The target is the bacterial citrate lyase acyl carrier protein.

Target sequence: MELKVAAVAGTTDKNDIFISIEPSSQGIEISLKSKVMEQFGDNIRETIENTLKDMGISSAKIEAEDNGAVEVVIMSRVQTAVMRSAQSTKYIWK

Starting nanobody, numbered sequentially along the chain: QVQLVESGGGLVQAEGSLRLSCLVSGDNVELPLAGWYRQAPGKQREFVARIYHSGSTDYADSVRGRFTISKDNSKKTLYLQMGSLQPEDTAVYYCRLVDEGLYWGQGTQVTVSS

The predicted pose of the binder on its target:
């Protein structure tokens, strides 16, 4: 799957994560801030990376702000952002 | 129809200071994720500073401690306070907004003379 345009998903609300994605040629780069950064920041980053890789994305620039999203919400927002960026509806969840 | 207009650039001597402003206009615009980038002659555009909805910030290592990003949500304005300027800071500075998509301003020139 190839990213074509910049896109966003999610919100900055409580229990959500705001995701911005754009195409890149420099591998996966993630800028993350989280209200639970010290305890869960590495886990959140890993969830974002693994979701990208599972969707076949090897290069992207991600900016994310987490306000306490659980793992399944993080995965869902990343998937939505990827599909919007790739301008594709064929990669549907599960 | 989100528009970004930078201002505050100009010529300044080394060790001087400048404050850049970026006015964001458009219907129901909020500042969930905003930042500054710059492009020097012959170089690629590079990250300078970012501010998140929470107010948390990131800086490039080359400007950390000298530059301060801030925002005023009531005025829909993003700022970059630049201090201890050096000739290497000479570039066109762009503001960037992430909202429903990515938006860029047209840029403002900063020139630091020795």
């Amino acid at each position: 799957m190839e990213l074509k345009v910049a896109a966003v998903a999610g919100t900055t609300d409580k229990n959500d994560i705001f995701i911005s994605i754009e195409p890149s040629s420099q591998g996966i780069e993630i800028s993350l801030k989280s209200k639970v950064m010290e305890q869960f920041g590495d886990n959140i980053r890993e969830t974002i990376e693994n979701t990208l890789k599972d969707m076949g994305i090897s290069s992207a620039k991600i900016e994310a702000e987490d306000n306490g999203a659980v793992e399944v919400v993080i995965m869902s927002r990343v998937q939505t952002a990827v599909m919007r960026s790739a301008q594709s509806t064929k990669y549907i969840w599960k | 129809q989100v528009q970004l207009v930078e201002s505050g650039g100009g010529l300044v001597q080394a060790e001087g200071s400048l404050r850049l402003s970026c006015l964001v206009s458009g219907d129901n615009v909020e500042l969930p994720l905003a930042g500054w980038y710059r492009q020097a002659p012959g170089k690629q555009r590079e990250f300078v500073a970012r501010i998140y909805h929470s107010g948390s910030t990131d800086y490039a290592d080359s400007v950390r401690g000298r530059f301060t990003i801030s925002k005023d949500n009531s005025k829909k304005t993003l700022y970059l306070q630049m201090g201890s300027l050096q000739p290497e800071d000479t570039a066109v500075y762009y503001c960037r907004l992430v909202d429903e998509g990515l938006y860029w301003g047209q840029g403002t020139q900063v020139t630091v003379s020795s």

All structures and outcomes here are computed, so each verdict rests on a predicted interface rather than an assay.

## Candidate 1

The swap p.Tyr52Lys replaces a CDR2 ring that rests against target Lys33 and Glu65. The variant is predicted to bind far worse than the starting design, which remains the running best. No reliable pose emerges. Lysine probably lacks the ring's broad surface and may be repelled by target Lys33.

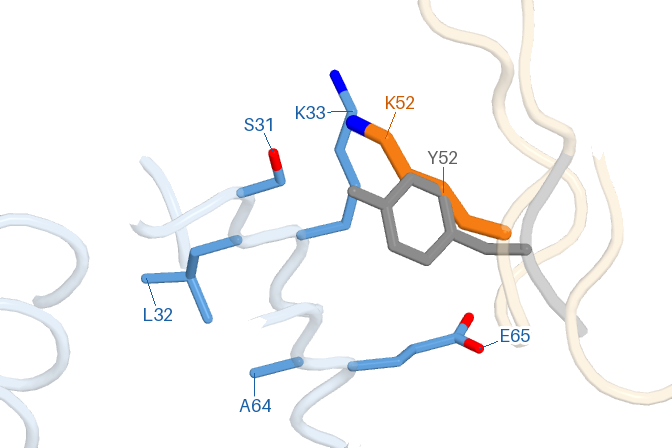
The swap p.Tyr52Lys overlaid on the earlier pose near target Lys33 and Glu65, with the old side chain gray, the new one orange and target residues blue. Each close-up shows one of several predicted models, with close polar atoms joined by dashes; the text goes by what most predictions agree on, which may be fewer bonds.

## Candidate 2

In CDR3, p.Val98Ala+p.Leu102Val shortens side chains touching target Phe18 and Ala6, respectively. The modelled complex appears more stable, and this becomes the running best. Both contacts persist, while new hydrogen bonds join binder Tyr37 to target Glu63 and binder Arg96 to target Ser20. Smaller residues may let the surfaces settle closer, though neither swap is isolated.

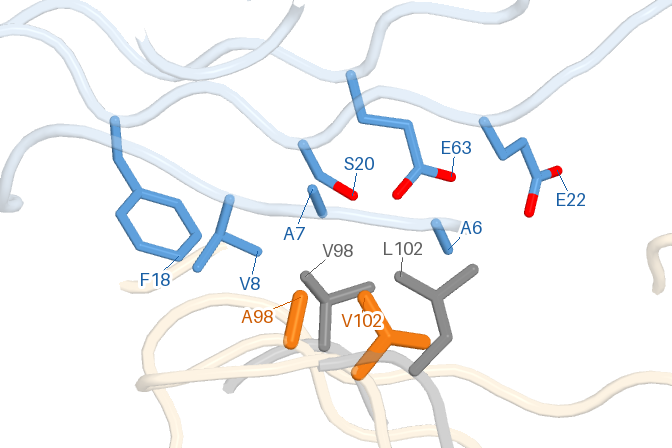
The swaps p.Val98Ala+p.Leu102Val with target Ala6, Phe18, Ser20 and Glu63.

## Candidate 3

The pair p.Ser56Asn+p.Gly101Ser alters a CDR2 contact with target Lys33 and a CDR3 glycine that grazes target Val8. Predicted binding is far less tight than for the running best, and both swaps are dropped. The binder cannot be placed with confidence. Losing glycine's flexibility could strain CDR3, but the asparagine may also be responsible.

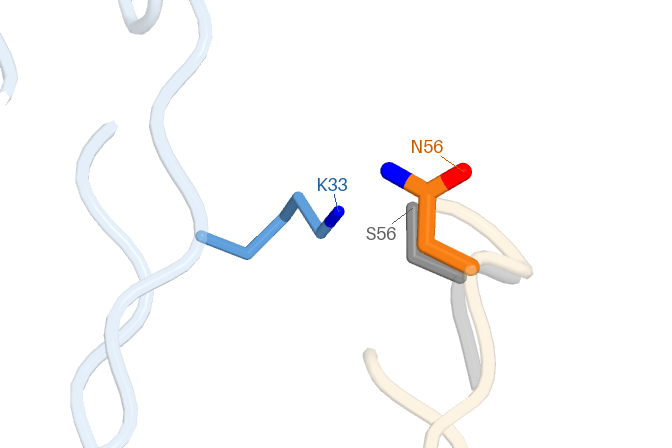
The swap p.Ser56Asn beside target Lys33.

## Candidate 4

In p.Ser54Arg+p.Arg96Gln, CDR2 loses a serine hydrogen-bonded to target Glu65. CDR3 loses an arginine that bonds to target Ser20 and forms salt bridges with Glu22 and Glu63. The variant is predicted to bind far worse and is discarded, its pose unresolved. Neutral glutamine cannot make those salt bridges, and arginine may be too large for position 54.

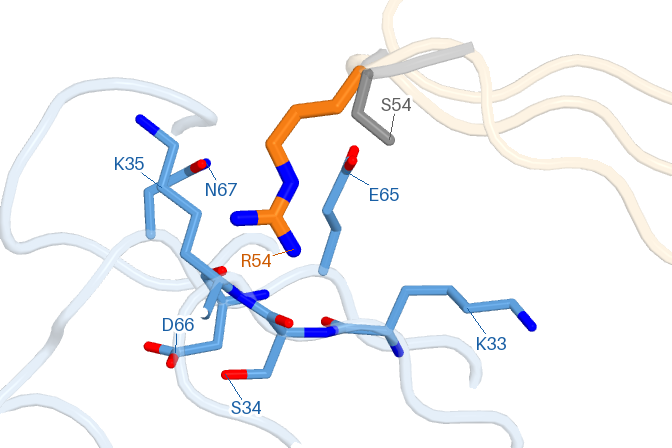
The swap p.Ser54Arg overlaid on the earlier pose near target Lys33, Glu65 and Asn67.

## Candidate 5

Alone, p.Ser54Gln replaces the same serine, which holds target Glu65 through both backbone and side-chain hydrogen bonds. The computed complex appears less stable, so serine stays. Gln54 bonds to target Asn67 instead, suggesting that the longer side chain gives up a close fit to Glu65 for a less useful contact.

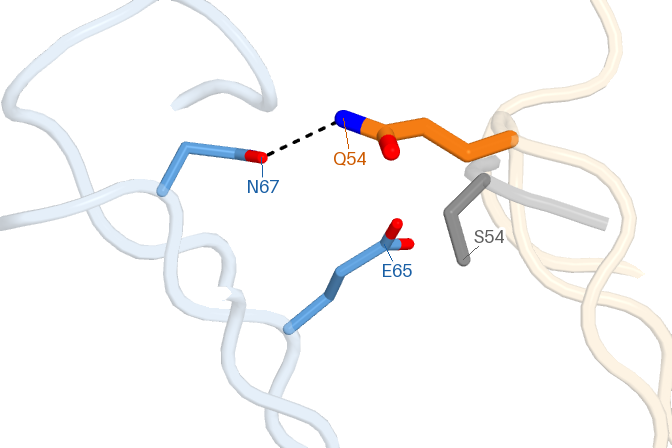
The swap p.Ser54Gln with target Glu65 and Asn67.

## Candidate 6

The CDR3 pair p.Arg96Thr+p.Asp99Met removes the arginine engaging target Ser20, Glu22 and Glu63, and an aspartate that brushes target Val8 and Phe18. The complex is expected to hold far less tightly, and the running best stands. No dependable pose is found. Short, uncharged threonine is the likelier cause, although methionine is not tested separately.

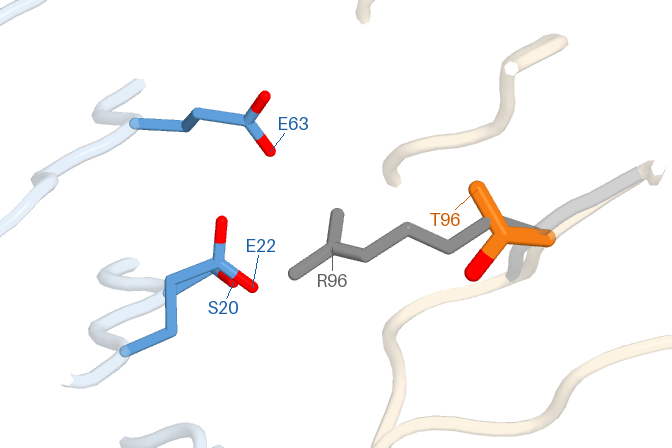
The swap p.Arg96Thr overlaid on the earlier pose near target Ser20, Glu22 and Glu63.

## Candidate 7

With p.Arg50Thr+p.Ala98Ile, CDR2 gives up an arginine hydrogen-bonded to target Ser31 and salt-bridged to Glu63, while the CDR3 alanine against target Phe18 grows. Predicted binding is far worse, and neither swap is kept. The binder's placement is uncertain. Lost charge pairing, crowding near Phe18, or both could account for this.

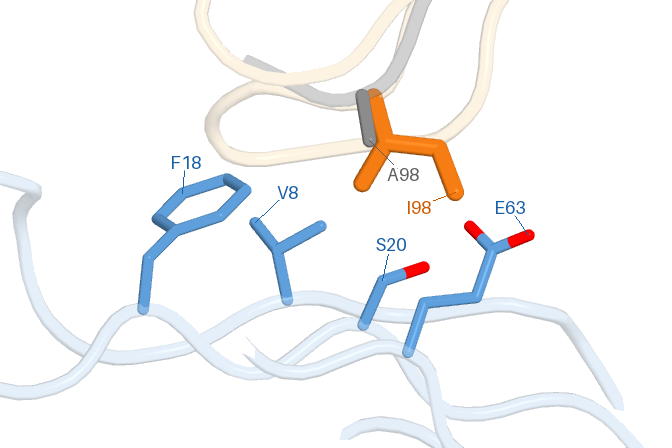
The swap p.Ala98Ile overlaid on the earlier pose near target Val8 and Phe18.

## Candidate 8

In CDR2, p.Tyr52Trp+p.Ser56Asp changes the ring against target Lys33 and Glu65 and the serine beside that lysine. The modelled complex appears more stable and becomes the running best. Trp52 spreads along the target strands Ser31–Lys33 and Glu63–Glu65, and Asp56 forms a salt bridge with Lys33. Binder Asp58 loses its bridge to that lysine, and binder Tyr37 its bond to Glu63. Wider aromatic coverage and the new charge pair together seem to outweigh these losses.

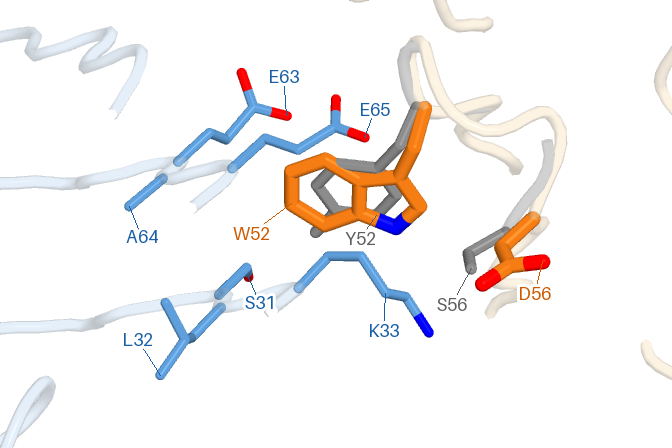
The swaps p.Tyr52Trp+p.Ser56Asp with target Ser31–Lys33 and Glu63–Glu65.

## Candidate 9

The set p.Ser54Gly+p.Arg96Ser+p.Glu100Tyr+p.Val102Ile spans CDR2 and CDR3. Ser54 bonds through the backbone to target Glu65, and Arg96 engages target Ser20, Glu22 and Glu63. Glu100 skims target Val8, and Val102 meets target Ala6. Binding is computed to be far less tight, and the set is dropped. No credible pose results, as with the earlier Arg96 replacements, which points to the lost salt bridges without isolating them.

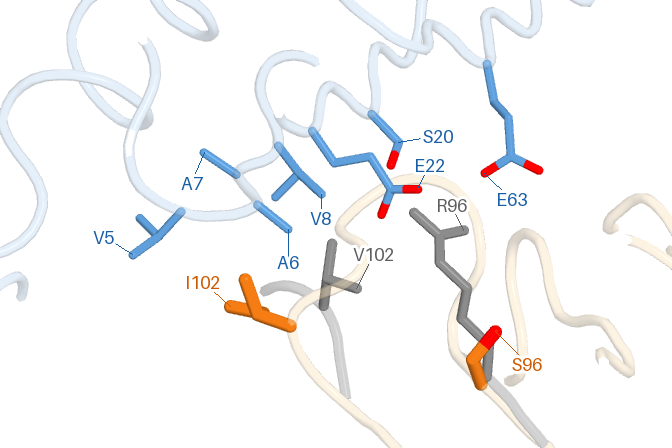
The swaps p.Arg96Ser+p.Val102Ile overlaid on the earlier pose near target Ala6, Glu22 and Glu63.

## Candidate 10

The swap p.Asp56Glu lengthens the CDR2 acid that forms a salt bridge with target Lys33. The variant is predicted to bind worse, so aspartate is retained. Glu56 still touches the lysine, but the bridge disappears. With the charge unchanged, the extra methylene probably misplaces the carboxylate.

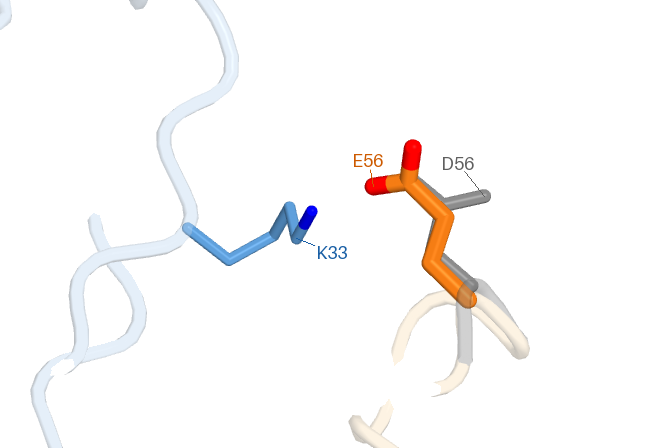
The swap p.Asp56Glu beside target Lys33.

## Candidate 11

The pair p.Asp56Thr+p.Ala98Glu replaces that same partner of target Lys33 and the CDR3 alanine against target Phe18. The computed complex appears far less stable, leaving the running best unchanged. Its arrangement is unresolved. Threonine cannot form the salt bridge, and glutamate may bring unwelcome bulk and charge to a nonpolar contact.

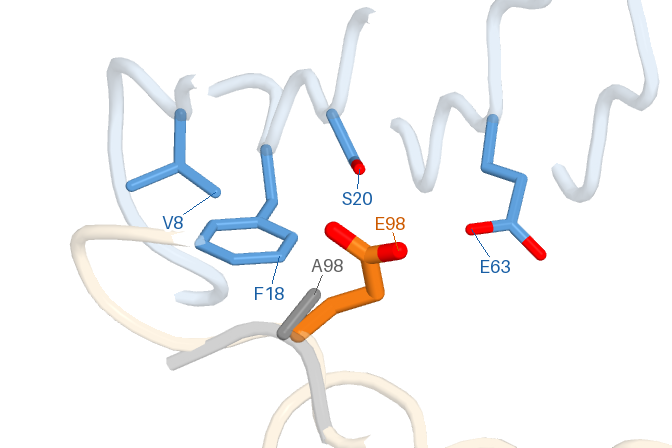
The swap p.Ala98Glu overlaid on the earlier pose near target Phe18 and Glu63.

## Candidate 12

In p.Trp52Gln+p.Asp99Gly, CDR2 loses the indole covering target Ser31–Lys33 and Glu63–Glu65, and CDR3 loses the aspartate near target Val8 and Phe18. Predicted binding is far less tight, and both swaps are rejected. No trustworthy pose remains. As with lysine at position 52, the missing aromatic surface is a likely cause, though glycine could also loosen CDR3.

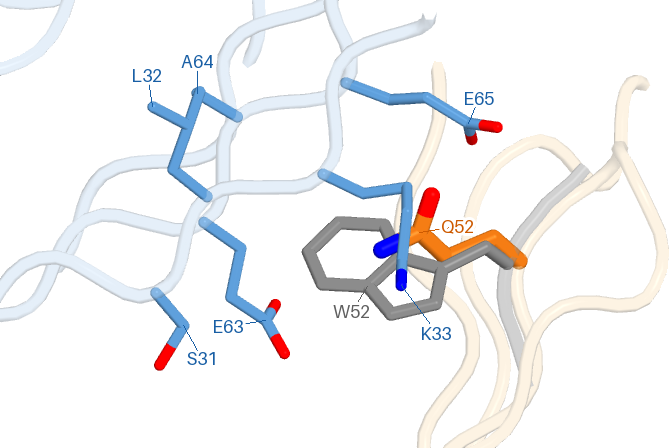
The swap p.Trp52Gln overlaid on the earlier pose near target Ser31–Lys33 and Glu63–Glu65.

## Candidate 13

The pair p.Leu33Phe+p.Val102Ile enlarges a CDR1 residue touching target Phe18 and Glu63 and the CDR3 residue on target Ala6. The variant is expected to bind worse and is set aside. Phe33 keeps the old contacts, and Ile102 extends to target Ala7 and Val8. Binder His53 gains contact with Phe18 and a hydrogen bond to Glu65, and binder Tyr37 bonds to Glu63 again. These added contacts do not explain the decline.

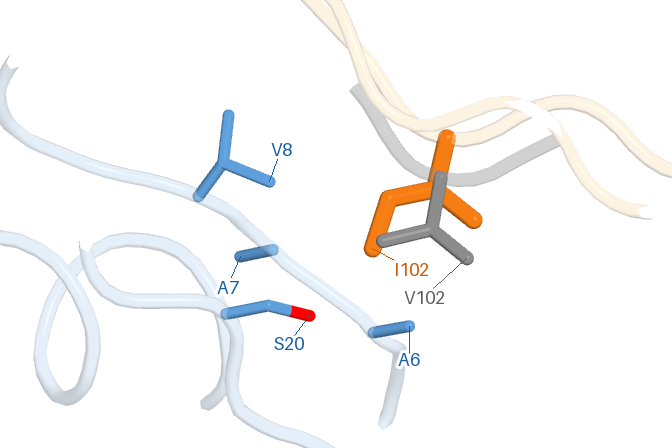
The swap p.Val102Ile with target Ala6, Ala7 and Val8.

## Candidate 14

The swap p.Asp99Trp replaces the CDR3 aspartate that lightly brushes target Val8 and Phe18. The modelled complex appears more stable, making this the running best. Trp99 is just as peripheral, but binder Pro32 regains the contact with Phe18 that it had at the start. The benefit may be indirect, through loop positioning or the removal of a charge near nonpolar residues.

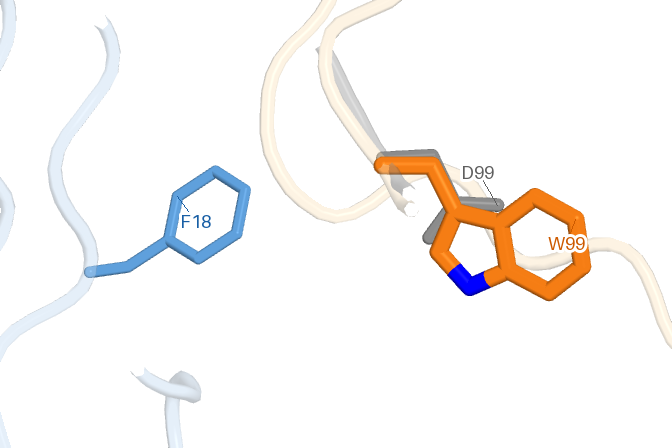
The swap p.Asp99Trp near target Phe18.

## Candidate 15

In CDR1, p.Pro32Met+p.Leu33Tyr changes neighbors that both lie against target Phe18, with Leu33 also touching target Glu63. The complex is predicted to hold far less tightly, and the pair is discarded. The binder has no well-defined placement. Both candidates with a ring at position 33 decline, hinting at limited room, though each carries another swap.

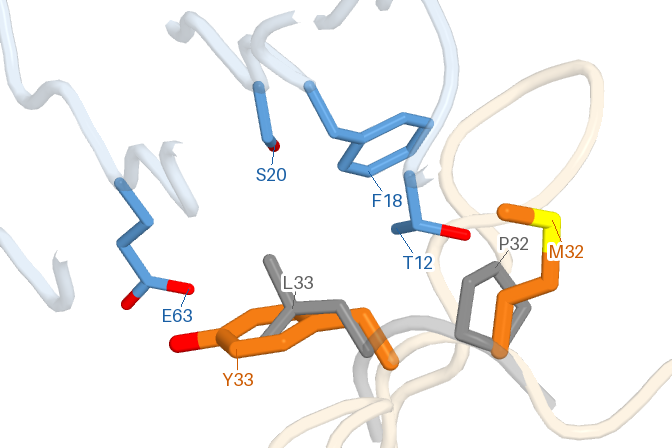
The swaps p.Pro32Met+p.Leu33Tyr overlaid on the earlier pose near target Phe18 and Glu63.

## Candidate 16

The set p.Asn28Gly+p.Glu30Arg+p.Pro32Leu+p.Leu33Ile reworks CDR1. Asn28 and Glu30 have no lasting target contact, while Pro32 meets target Phe18 and Leu33 meets target Phe18 and Glu63. The variant is predicted to bind better and becomes the running best. Gly28 stays clear, Arg30 grazes target Thr12, and Ile33 preserves the leucine's contacts. Leu32 touches both Thr12 and Phe18, and binder His53 gains a hydrogen bond to Thr12. Closer engagement of that target loop may explain the gain, but no single swap can be credited.

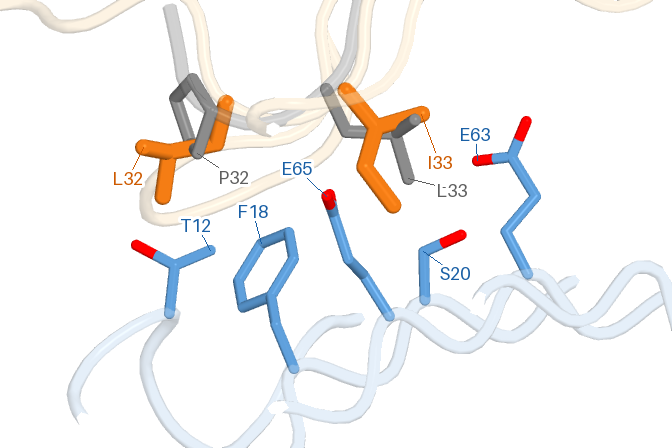
The swaps p.Pro32Leu+p.Leu33Ile with target Thr12, Phe18 and Glu63.

## What the predictions favor

Candidate 16 is the best overall, with a confidently modelled interface and far better predicted binding than the starting design.

Final sequence: QVQLVESGGGLVQAEGSLRLSCLVSGDGVRLLIAGWYRQAPGKQREFVARIWHSGDTDYADSVRGRFTISKDNSKKTLYLQMGSLQPEDTAVYYCRLAWEGVYWGQGTQVTVSS

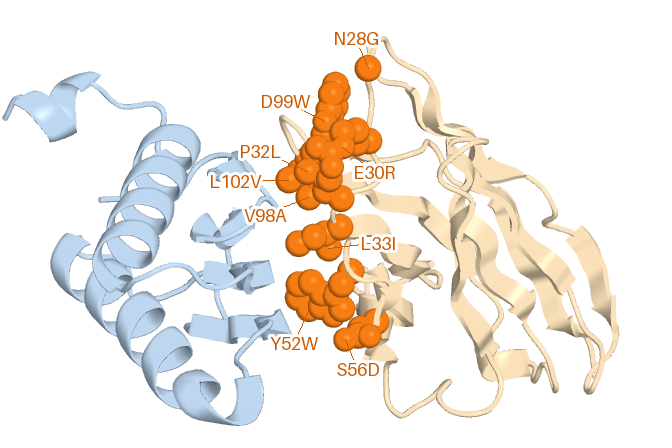
The whole final complex, with the target pale blue, the binder pale orange and side chains that differ from the start as orange spheres.

The predictions favor complementary charges of the right length. Binder Arg50 pairs with target Glu63, Arg96 with target Glu22 and Glu63, and Asp56 with target Lys33. Every candidate lacking either arginine fares far worse, although always alongside other swaps.

In CDR2, the favored residues are a broad aromatic, Trp52, across the target's strands, and His53 and a compact Ser54 for hydrogen bonds to target Thr12 and Glu65. Around target Phe18, the models prefer aliphatic Leu32 and Ile33 with a small Ala98. Val102 suffices against target Ala6, and tryptophan improves on aspartate at the peripheral position 99.

The predictions argue against lysine at binder position 52, glutamine at 54 and glutamate at 56. Less certainly, because the swaps come in combination, they disfavor glutamine at 52, rings at 33 and bulk or charge at 98.